The starting design was an antibody Fv directed at a helix-turn-helix DNA binding domain protein from Mclasvirinae.

Target: MSEQCWGGTLSSDGRIQVLENELAEARARANNAERKLAAVIDLVDRWMRDYGPGTRTEEILGPQKVSVAFVHRSIKETANDA

Starting design: VH: QVQLQESGPGLVKPSETLSLTCTVSGFPVFFYIHHWVRQAPGKGLEWLGVILLGGNTIYNTPFTSRLTISVDTSKNQFSLKLSSVTAADTAVYYCARLDQEAMDHWGQGTLVTVSS VL: EIVLTQSPDFQSVTPKEKVTITCRASQSISTYLHWYQQKPDQSPKLLIKHASTLESGIPSRFSGSGSGTDFTLTINSLEAEDAATYYCQQENSKPETFGQGTKLEIK

The predicted pose of the binder on its target:
């Protein structure tokens, strides 16, 4: 009987390690979510820059008219690739 | 590496449909507007048409009844179909990306010969 | 449709000479004109956009000028690798059109 762990309960060092692991996982999920969000914002910013109001392309071709399905696919594919 | 690559049959019989695919890599196809341009042997460049972000198209006037350009975002590709071909449609076909009002990247081109 | 007429159709030139190619539009296209180089058996390559803006990676011996209807591509000191066909292209209106091309050969 010299171990920190007893069946069914964790020592104070064991509980700290579990919390550190959970914190690391939460930070990784947040970083992943932030990276995906940044990629989607970049997509929309690029569309606005290249095709939005006041652009030469809009002057020649008019507004880009896109379906909801196109926007949905574009966002999901961009996020998944990020 | 931004790349565009044309693929499809190099020989098409008169009256049939010419079908080509441009596969793009290094960028998502839905980031840009894309063009098709062709060049008959020994001749100059001829603009065929453009596909816009949502899949709407604008075609050069002689081709409006025969040309279909489409995009498949899941495969990162866009395609050309030209129906009822004749020997006059024999050409090297290029796909190109539009960036800041100019065609900044082109595929290698693929020769399509229309012959019986 | 806007017609672009290039001059000359063909020119045989000596290395290190200055070469000038012109492109004339059938109506004003402001500065919405681009220049492409096409070497034998290769795809076109963008040289200059918006009449005068040199594309990244293009040698500084290439320059462009003009607006409205009259445009010029200049090669200040011709190199052997510049033997190619050159095309102007307008994007002012649809359909987009190309000039007929100017072929440069080395003497």
């Amino acid at each position: 009987m010299s171990e920190q762990c007893w069946g069914g309960t964790l020592s104070s060092d064991g509980r700290i390690q579990v919390l550190e692991n959970e914190l690391a996982e939460a930070r990784a999920r947040a970083n992943n979510a932030e990276r995906k969000l940044a990629a989607v914002i970049d997509l929309v910013d690029r569309w606005m820059r290249d095709y939005g109001p006041g652009t030469r392309t809009e002057e020649i071709l008019g507004p880009q008219k896109v379906s909801v399905a196109f926007v949905h696919r574009s966002i999901k594919e961009t996020a998944n690739d990020a | 590496q931004v790349q565009l690559q044309e693929s499809g049959p190099g020989l098409v019989k008169p009256s049939e449909t010419l079908s080509l695919t441009c596969t793009v890599s290094g960028f998502p196809v839905f980031f840009y507007i894309h063009h098709w341009v062709r060049q008959a042997p020994g001749k100059g460049l001829e603009w065929l048409g453009v596909i816009l972000l949502g899949g709407n198209t604008i075609y050069n006037t002689p081709f409006t009844s025969r040309l279909t350009i489409s995009v498949d975002t899941s495969k990162n590709q866009f395609s050309l179909k030209l129906s009822s071909v004749t020997a006059a449609d024999t050409a090297v076909y290029y796909c190109a990306r539009l960036d800041q009002e100019a065609m900044d990247h082109w595929g290698q081109g693929t020769l399509v010969t229309v012959s019986s | 449709e806007i017609v672009l007429t290039q001059s000359p159709d063909f020119q045989s030139v000596t290395p290190k000479e200055k070469v000038t190619i012109t492109c004339r539009a059938s109506q004003s296209i402001s500065t919405y004109l681009h220049w492409y180089q096409q070497k034998p058996d290769q795809s076109p390559k963008l040289l200059i956009k918006h009449a005068s803006t040199l594309e990244s990676g293009i040698p500084s011996r290439f320059s462009g000028s003009g607006s409205g209807t009259d445009f010029t591509l200049t090669i200040n000191s011709l190199e052997a690798e510049d033997a190619a066909t050159y095309y102007c292209q307008q994007e002012n209106s649809k359909p987009e059109t190309f000039g007929q091309g100017t072929k440069l050969e080395i003497k």

Numbering is sequential along each chain; binder residues are marked VH or VL, and all others are the target's. Every structure and outcome here was computed, and none was checked by experiment.

VH Phe30, Phe31, Ile33 and Leu53 lay against a largely helical target surface that included Leu43, Trp47, Tyr51 and Phe70. VH Leu52 and Ile58 covered target Leu61, while VH Glu101, VL Tyr32 and VL Asn92 gathered around target Arg56. Each trial was made from, and compared with, the best design so far, called the parent.

## Trial 1

Changing VH phenylalanine 30 to serine and VL asparagine 92 to serine weakened predicted binding. The phenylalanine had rested on Leu43, Phe70, Ser74 and Glu77, and the asparagine had hydrogen-bonded to Arg56. The variant could not be placed reliably, leaving the cause unresolved.

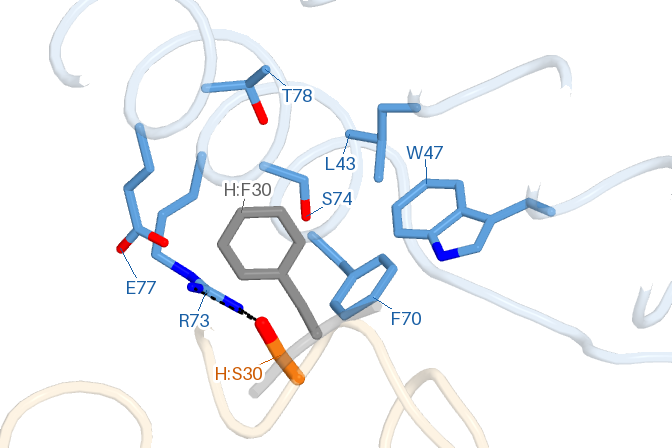
VH phenylalanine 30 (gray) to serine (orange) is shown with target residues (blue) including Leu43, Trp47 and Phe70. In every panel, a dashed line is a polar contact in that particular model; the text follows the consensus of the predictions, so the two can differ.

## Trial 2

VH phenylalanine 30 to serine, with VH tyrosine 32 to alanine, gave a poorer predicted binder. Alanine cannot supply the tyrosine's hydrogen bond to Arg46, but the new pose was uncertain and neither substitution could be blamed alone.

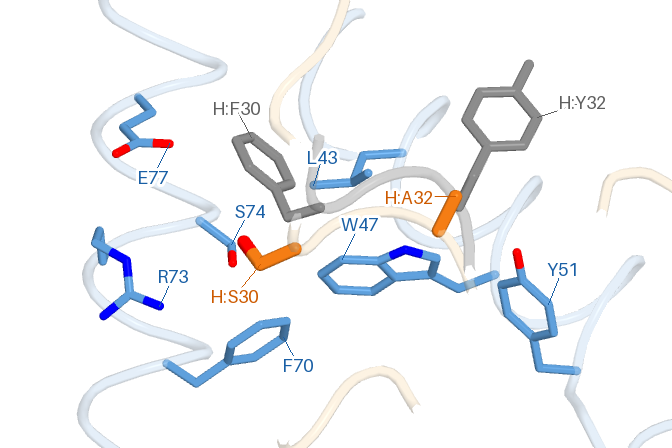
VH phenylalanine 30 to serine and tyrosine 32 to alanine appear with target Trp47, Tyr51 and Phe70.

## Trial 3

VL glutamate 91 to phenylalanine made predicted binding much stronger. The glutamate had only grazed Arg56 and Ile60; the ring settled against both and against Thr57. It probably suited this patch by covering nonpolar surface without burying a charge. Among other shifts, VH Asp99 gained a salt bridge to Arg49. This variant became the parent.

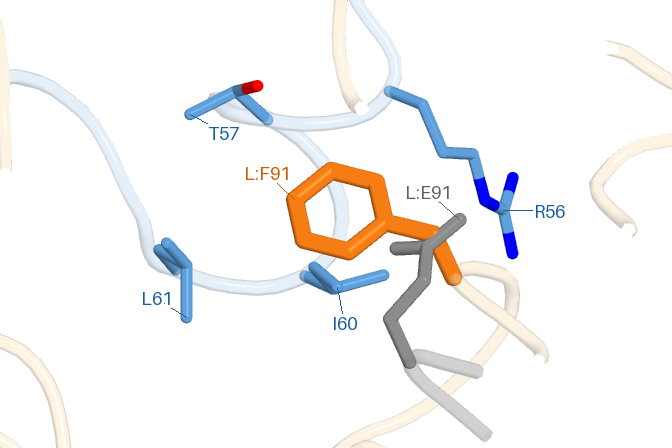
VL glutamate 91 to phenylalanine is shown with target Arg56, Thr57 and Ile60.

## Trial 4

With VL phenylalanine 91 to leucine and VL asparagine 92 to aspartate, predicted binding was weaker. Leucine held Ile60 but lost Arg56 and Thr57, while aspartate exchanged hydrogen bonds to Arg56 for a salt bridge. The charge pairing apparently could not make up for the lost contacts.

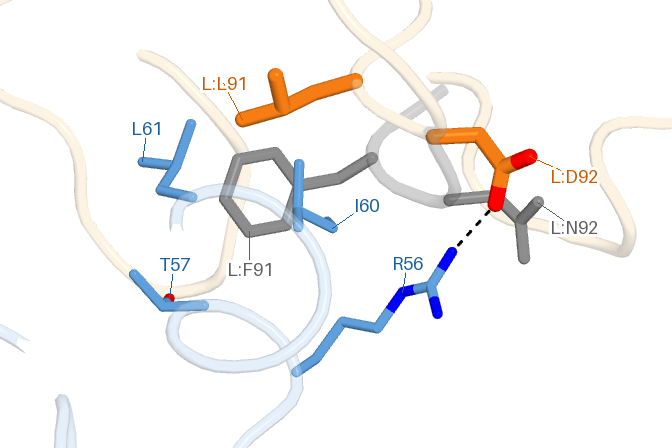
VL phenylalanine 91 to leucine and asparagine 92 to aspartate appear with target Arg56 and Ile60.

## Trial 5

In VH, phenylalanine 31 to proline, leucine 52 to valine, glycine 54 to arginine and glutamate 101 to asparagine together produced a far poorer predicted binder. The phenylalanine had contacted Leu43 and Trp47, the leucine Leu61, and the glutamate Arg56. No dependable pose emerged to show which contacts survived.

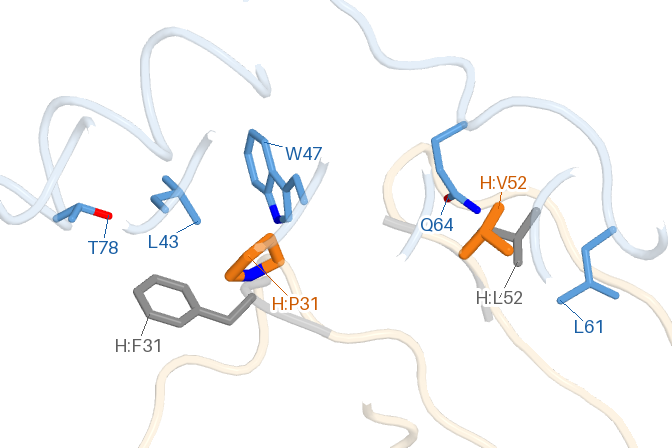
VH phenylalanine 31 to proline and leucine 52 to valine are overlaid on the parent's pose near target Leu43, Trp47 and Leu61.

## Trial 6

VH isoleucine 58 to leucine and VL phenylalanine 91 to serine left predicted binding much weaker. The leucine still met Leu61, whereas the serine lost Arg56 and Thr57 and scarcely reached Ile60. The missing ring was the likelier cause.

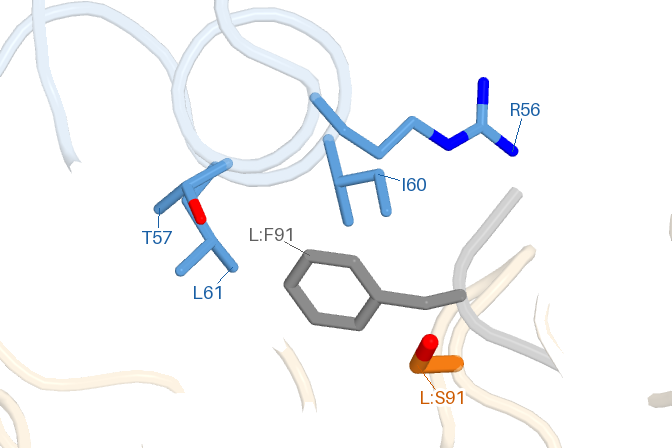
VL phenylalanine 91 to serine is shown with target Arg56, Thr57 and Ile60.

## Trial 7

On its own, VH glycine 54 to arginine made a far poorer predicted binder. The glycine had lightly brushed Val66 and Phe70. The variant had no trustworthy pose, but the loop may need glycine's small size or backbone freedom. This substitution could have sufficed to explain trial 5.

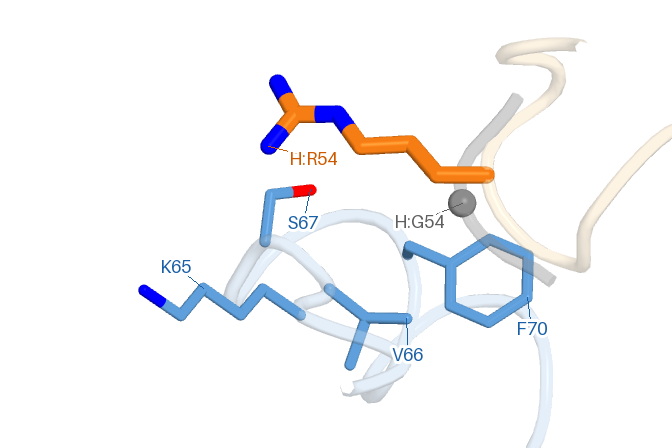
VH glycine 54 to arginine is shown with target Lys65, Val66 and Phe70.

## Trial 8

VH phenylalanine 30 to proline, isoleucine 33 to methionine and leucine 53 to histidine, plus VL lysine 94 to tyrosine, greatly weakened predicted binding. The isoleucine and leucine had both leaned on Tyr51, the leucine also on Trp47, Gln64 and Phe70. That packing may have been disturbed, although the pose was too uncertain to tell.

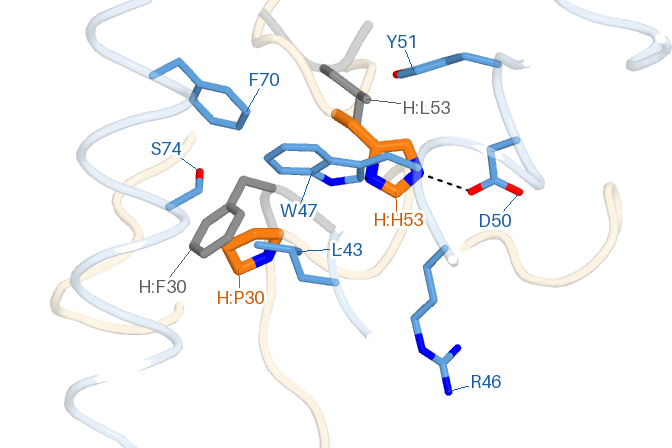
VH leucine 53 to histidine and phenylalanine 30 to proline appear with target Trp47, Tyr51 and Phe70.

## Trial 9

Combining VH phenylalanine 30 to tryptophan, tyrosine 32 to asparagine and aspartate 99 to serine with VL lysine 94 to leucine gave a better predicted binder. The tryptophan hydrogen-bonded to Glu77 and the asparagine to Tyr51. Serine gave up the Arg49 salt bridge but replaced a like-charge encounter with Asp50 by a hydrogen bond. Leucine covered Ile60 and Leu61, where lysine had made little contact. Reduced repulsion and added nonpolar packing plausibly helped, though no substitution was isolated. All four passed into the new parent.

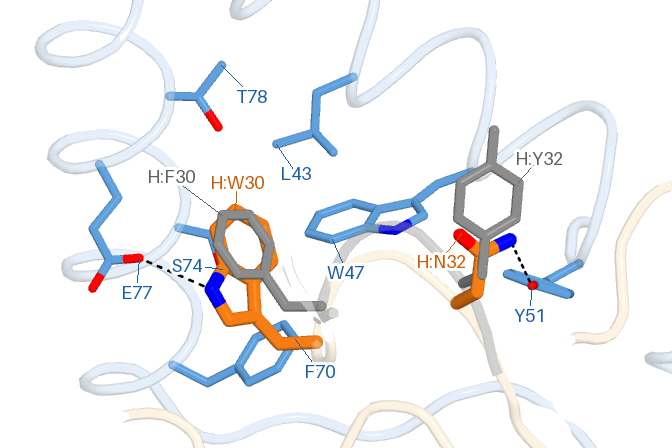
VH phenylalanine 30 to tryptophan and tyrosine 32 to asparagine appear with target Trp47, Tyr51 and Glu77.

## Trial 10

After VH asparagine 32 to tyrosine and VH glutamate 101 to aspartate, predicted binding was stronger. The restored tyrosine only skimmed the target. The aspartate kept the Arg56 contacts and added hydrogen bonds to the backbone and side chain of Thr57, suggesting that the shorter acid fitted more neatly. Both substitutions were carried forward.

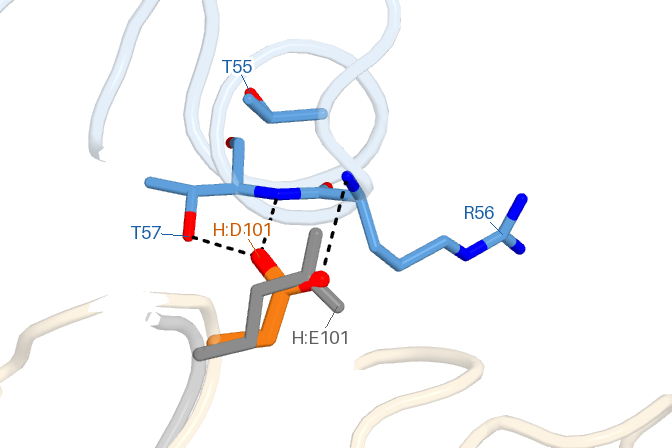
VH glutamate 101 to aspartate is shown with target Thr55, Arg56 and Thr57.

## Trial 11

VH tryptophan 30 to serine, leucine 98 to glutamate and aspartate 101 to glutamate, with VL glutamate 96 to leucine, left predicted binding about the same. VH Ser30 retained only Phe70, and VL Leu96 hardly reached Ile60. VH position 101 lost its bonds to Thr57, but VH Glu98 bonded to that residue, perhaps compensating. The parent was kept.

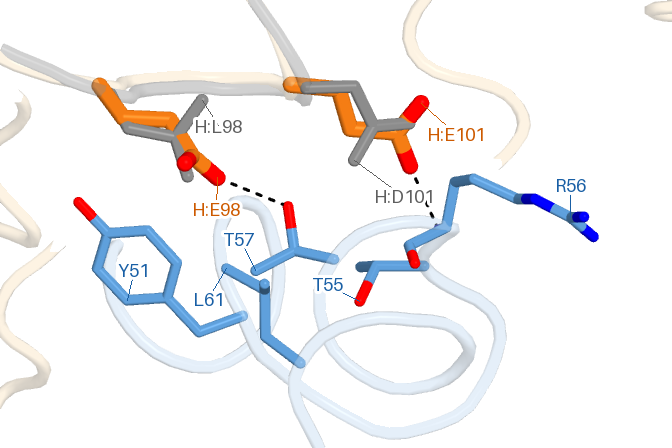
VH aspartate 101 to glutamate and leucine 98 to glutamate appear with target Tyr51, Arg56 and Thr57.

## Trial 12

VH leucine 53 to arginine and VH leucine 98 to isoleucine yielded a much poorer predicted binder. The arginine added contacts with Trp47 and Phe70, while the isoleucine kept a backbone bond to Tyr51 but no longer packed against it. Placing a charge among aromatic rings may have cost more than the new contacts returned, and the lost packing could have contributed.

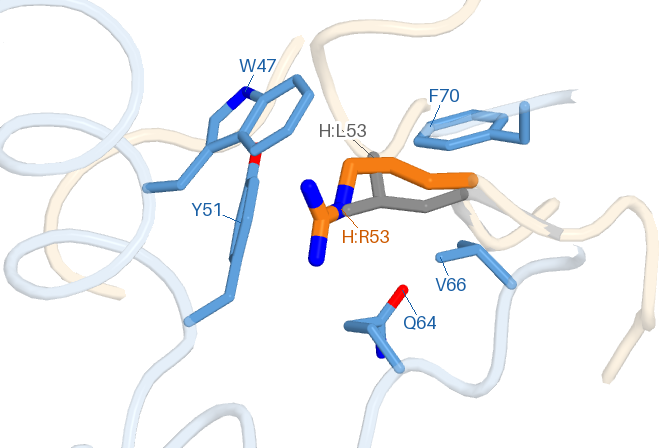
VH leucine 53 to arginine is shown with target Trp47, Tyr51, Gln64 and Phe70.

## Trial 13

VL asparagine 92 to tryptophan and VL serine 93 to methionine made little difference to predicted binding and were not retained. Tryptophan preserved the backbone bond to Arg56 and traded the side-chain bond for packing. Methionine, like serine, stayed at the fringe of Ile60.

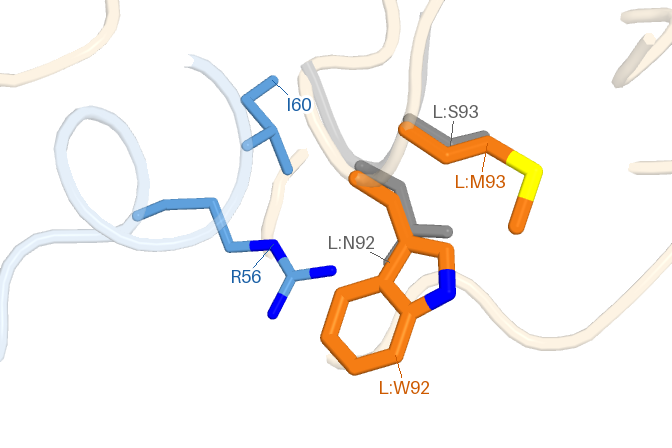
VL asparagine 92 to tryptophan and serine 93 to methionine appear with target Arg56 and Ile60.

## Trial 14

VH serine 99 to threonine gave a comparable predicted binder, so the parent stood. Packing against Asp50 replaced the hydrogen bond to it, suggesting that either small, neutral side chain suited this spot.

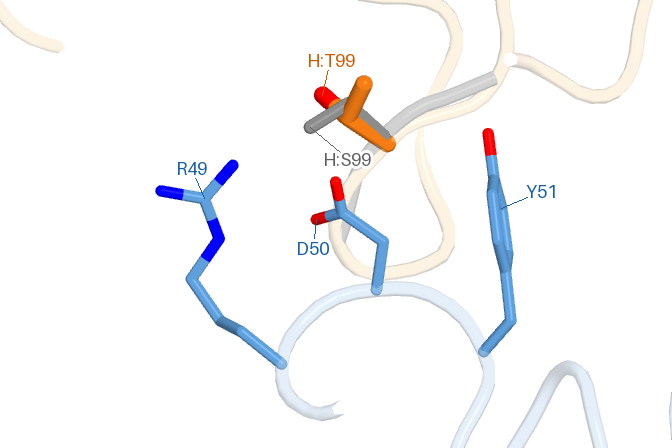
VH serine 99 to threonine is shown with target Arg49, Asp50 and Tyr51.

## Trial 15

With VH tryptophan 30 to serine alone, predicted binding was essentially unchanged. Contacts with Arg73, Ser74 and Glu77 disappeared, leaving Phe70, and VH Thr73 lost its bond to Arg73. These losses did not explain the outcome: a well-connected residue proved dispensable in this parent, which nevertheless kept it.

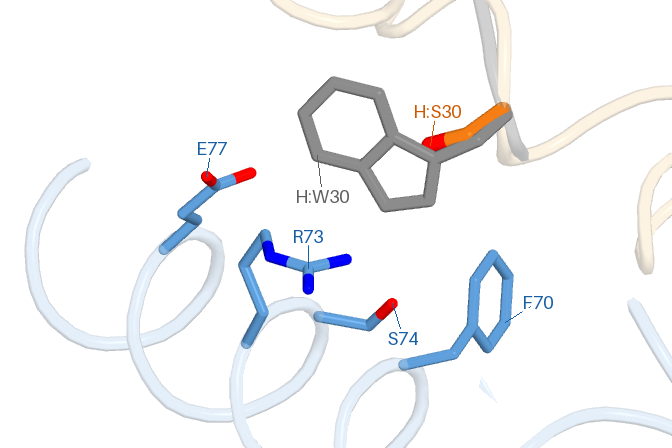
VH tryptophan 30 to serine is shown with target Phe70, Arg73, Ser74 and Glu77.

## Trial 16

VH glycine 54 to lysine, leucine 98 to valine and aspartate 101 to phenylalanine, with VL tyrosine 32 to phenylalanine, made predicted binding far weaker. No reliable pose was found. A long, positive side chain again replaced the glycine, and phenylalanine cannot reproduce the aspartate's side-chain hydrogen bonding at Arg56 and Thr57; either might have mattered.

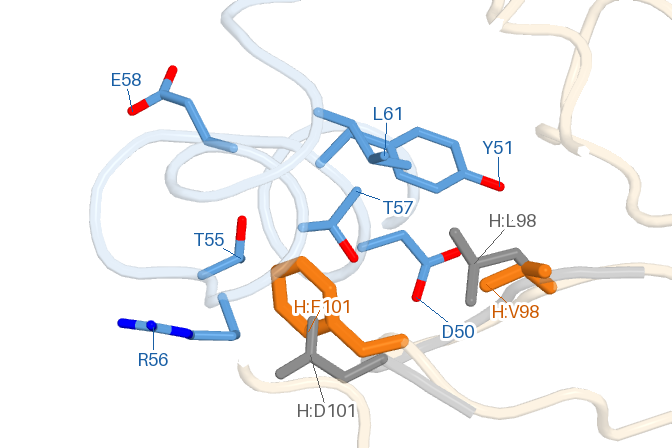
VH aspartate 101 to phenylalanine and leucine 98 to valine are overlaid on the parent's pose near target Tyr51, Arg56 and Thr57.

## Trial 17

VL asparagine 92 to histidine left predicted binding roughly level and was not adopted. Histidine maintained the hydrogen bonds to Arg56 and also rested against it, with no evident benefit.

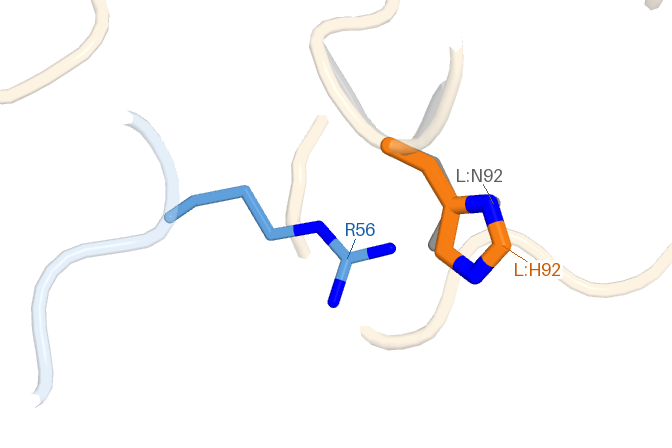
VL asparagine 92 to histidine is shown with target Arg56.

## Trial 18

Changing VH isoleucine 33 to arginine and VH serine 99 to glycine produced a far poorer predicted binder. Arginine gained a hydrogen bond to Gln64 but lost Leu61, and glycine gave up the bond to Asp50. A charge probably suited the nonpolar site poorly, although glycine may also have loosened its loop.

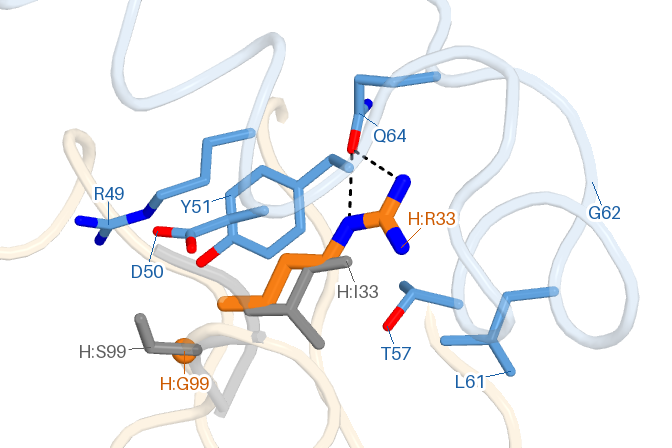
VH isoleucine 33 to arginine and serine 99 to glycine appear with target Asp50, Tyr51, Leu61 and Gln64.

## What the predictions favored

The best design came from trial 10 and was a far better predicted binder than the start, with a confidently modelled interface. It differed from the start by VH Trp30, Ser99 and Asp101 and VL Phe91 and Leu94.

Final design: VH: QVQLQESGPGLVKPSETLSLTCTVSGFPVWFYIHHWVRQAPGKGLEWLGVILLGGNTIYNTPFTSRLTISVDTSKNQFSLKLSSVTAADTAVYYCARLSQDAMDHWGQGTLVTVSS VL: EIVLTQSPDFQSVTPKEKVTITCRASQSISTYLHWYQQKPDQSPKLLIKHASTLESGIPSRFSGSGSGTDFTLTINSLEAEDAATYYCQQFNSLPETFGQGTKLEIK

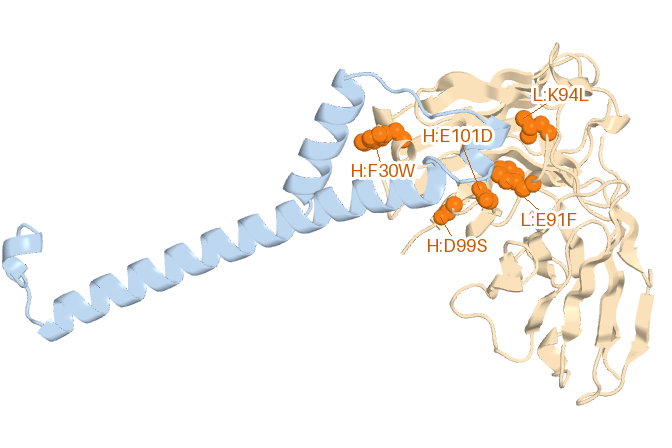
The final complex is shown with the target pale blue, the binder pale orange and side chains that differ from the start as orange spheres.

The predictions most clearly favored an aromatic ring at VL 91, against target Arg56, Thr57 and Ile60. Evidence from combined substitutions also favored nonpolar side chains at VH 33, VH 53 and VL 94 around target Tyr51, Ile60 and Leu61. The preferred polar partners were a short acid at VH 101 for target Arg56 and Thr57, and serine or threonine at VH 99 beside target Asp50.

In the best design, VH 30 tolerated serine and VL 92 tolerated larger rings. The predictions argued against replacing VH Gly54 with a long, positive residue and, less directly, against shrinking VL Phe91 or putting arginine at VH 33 or VH 53, even where it added contacts.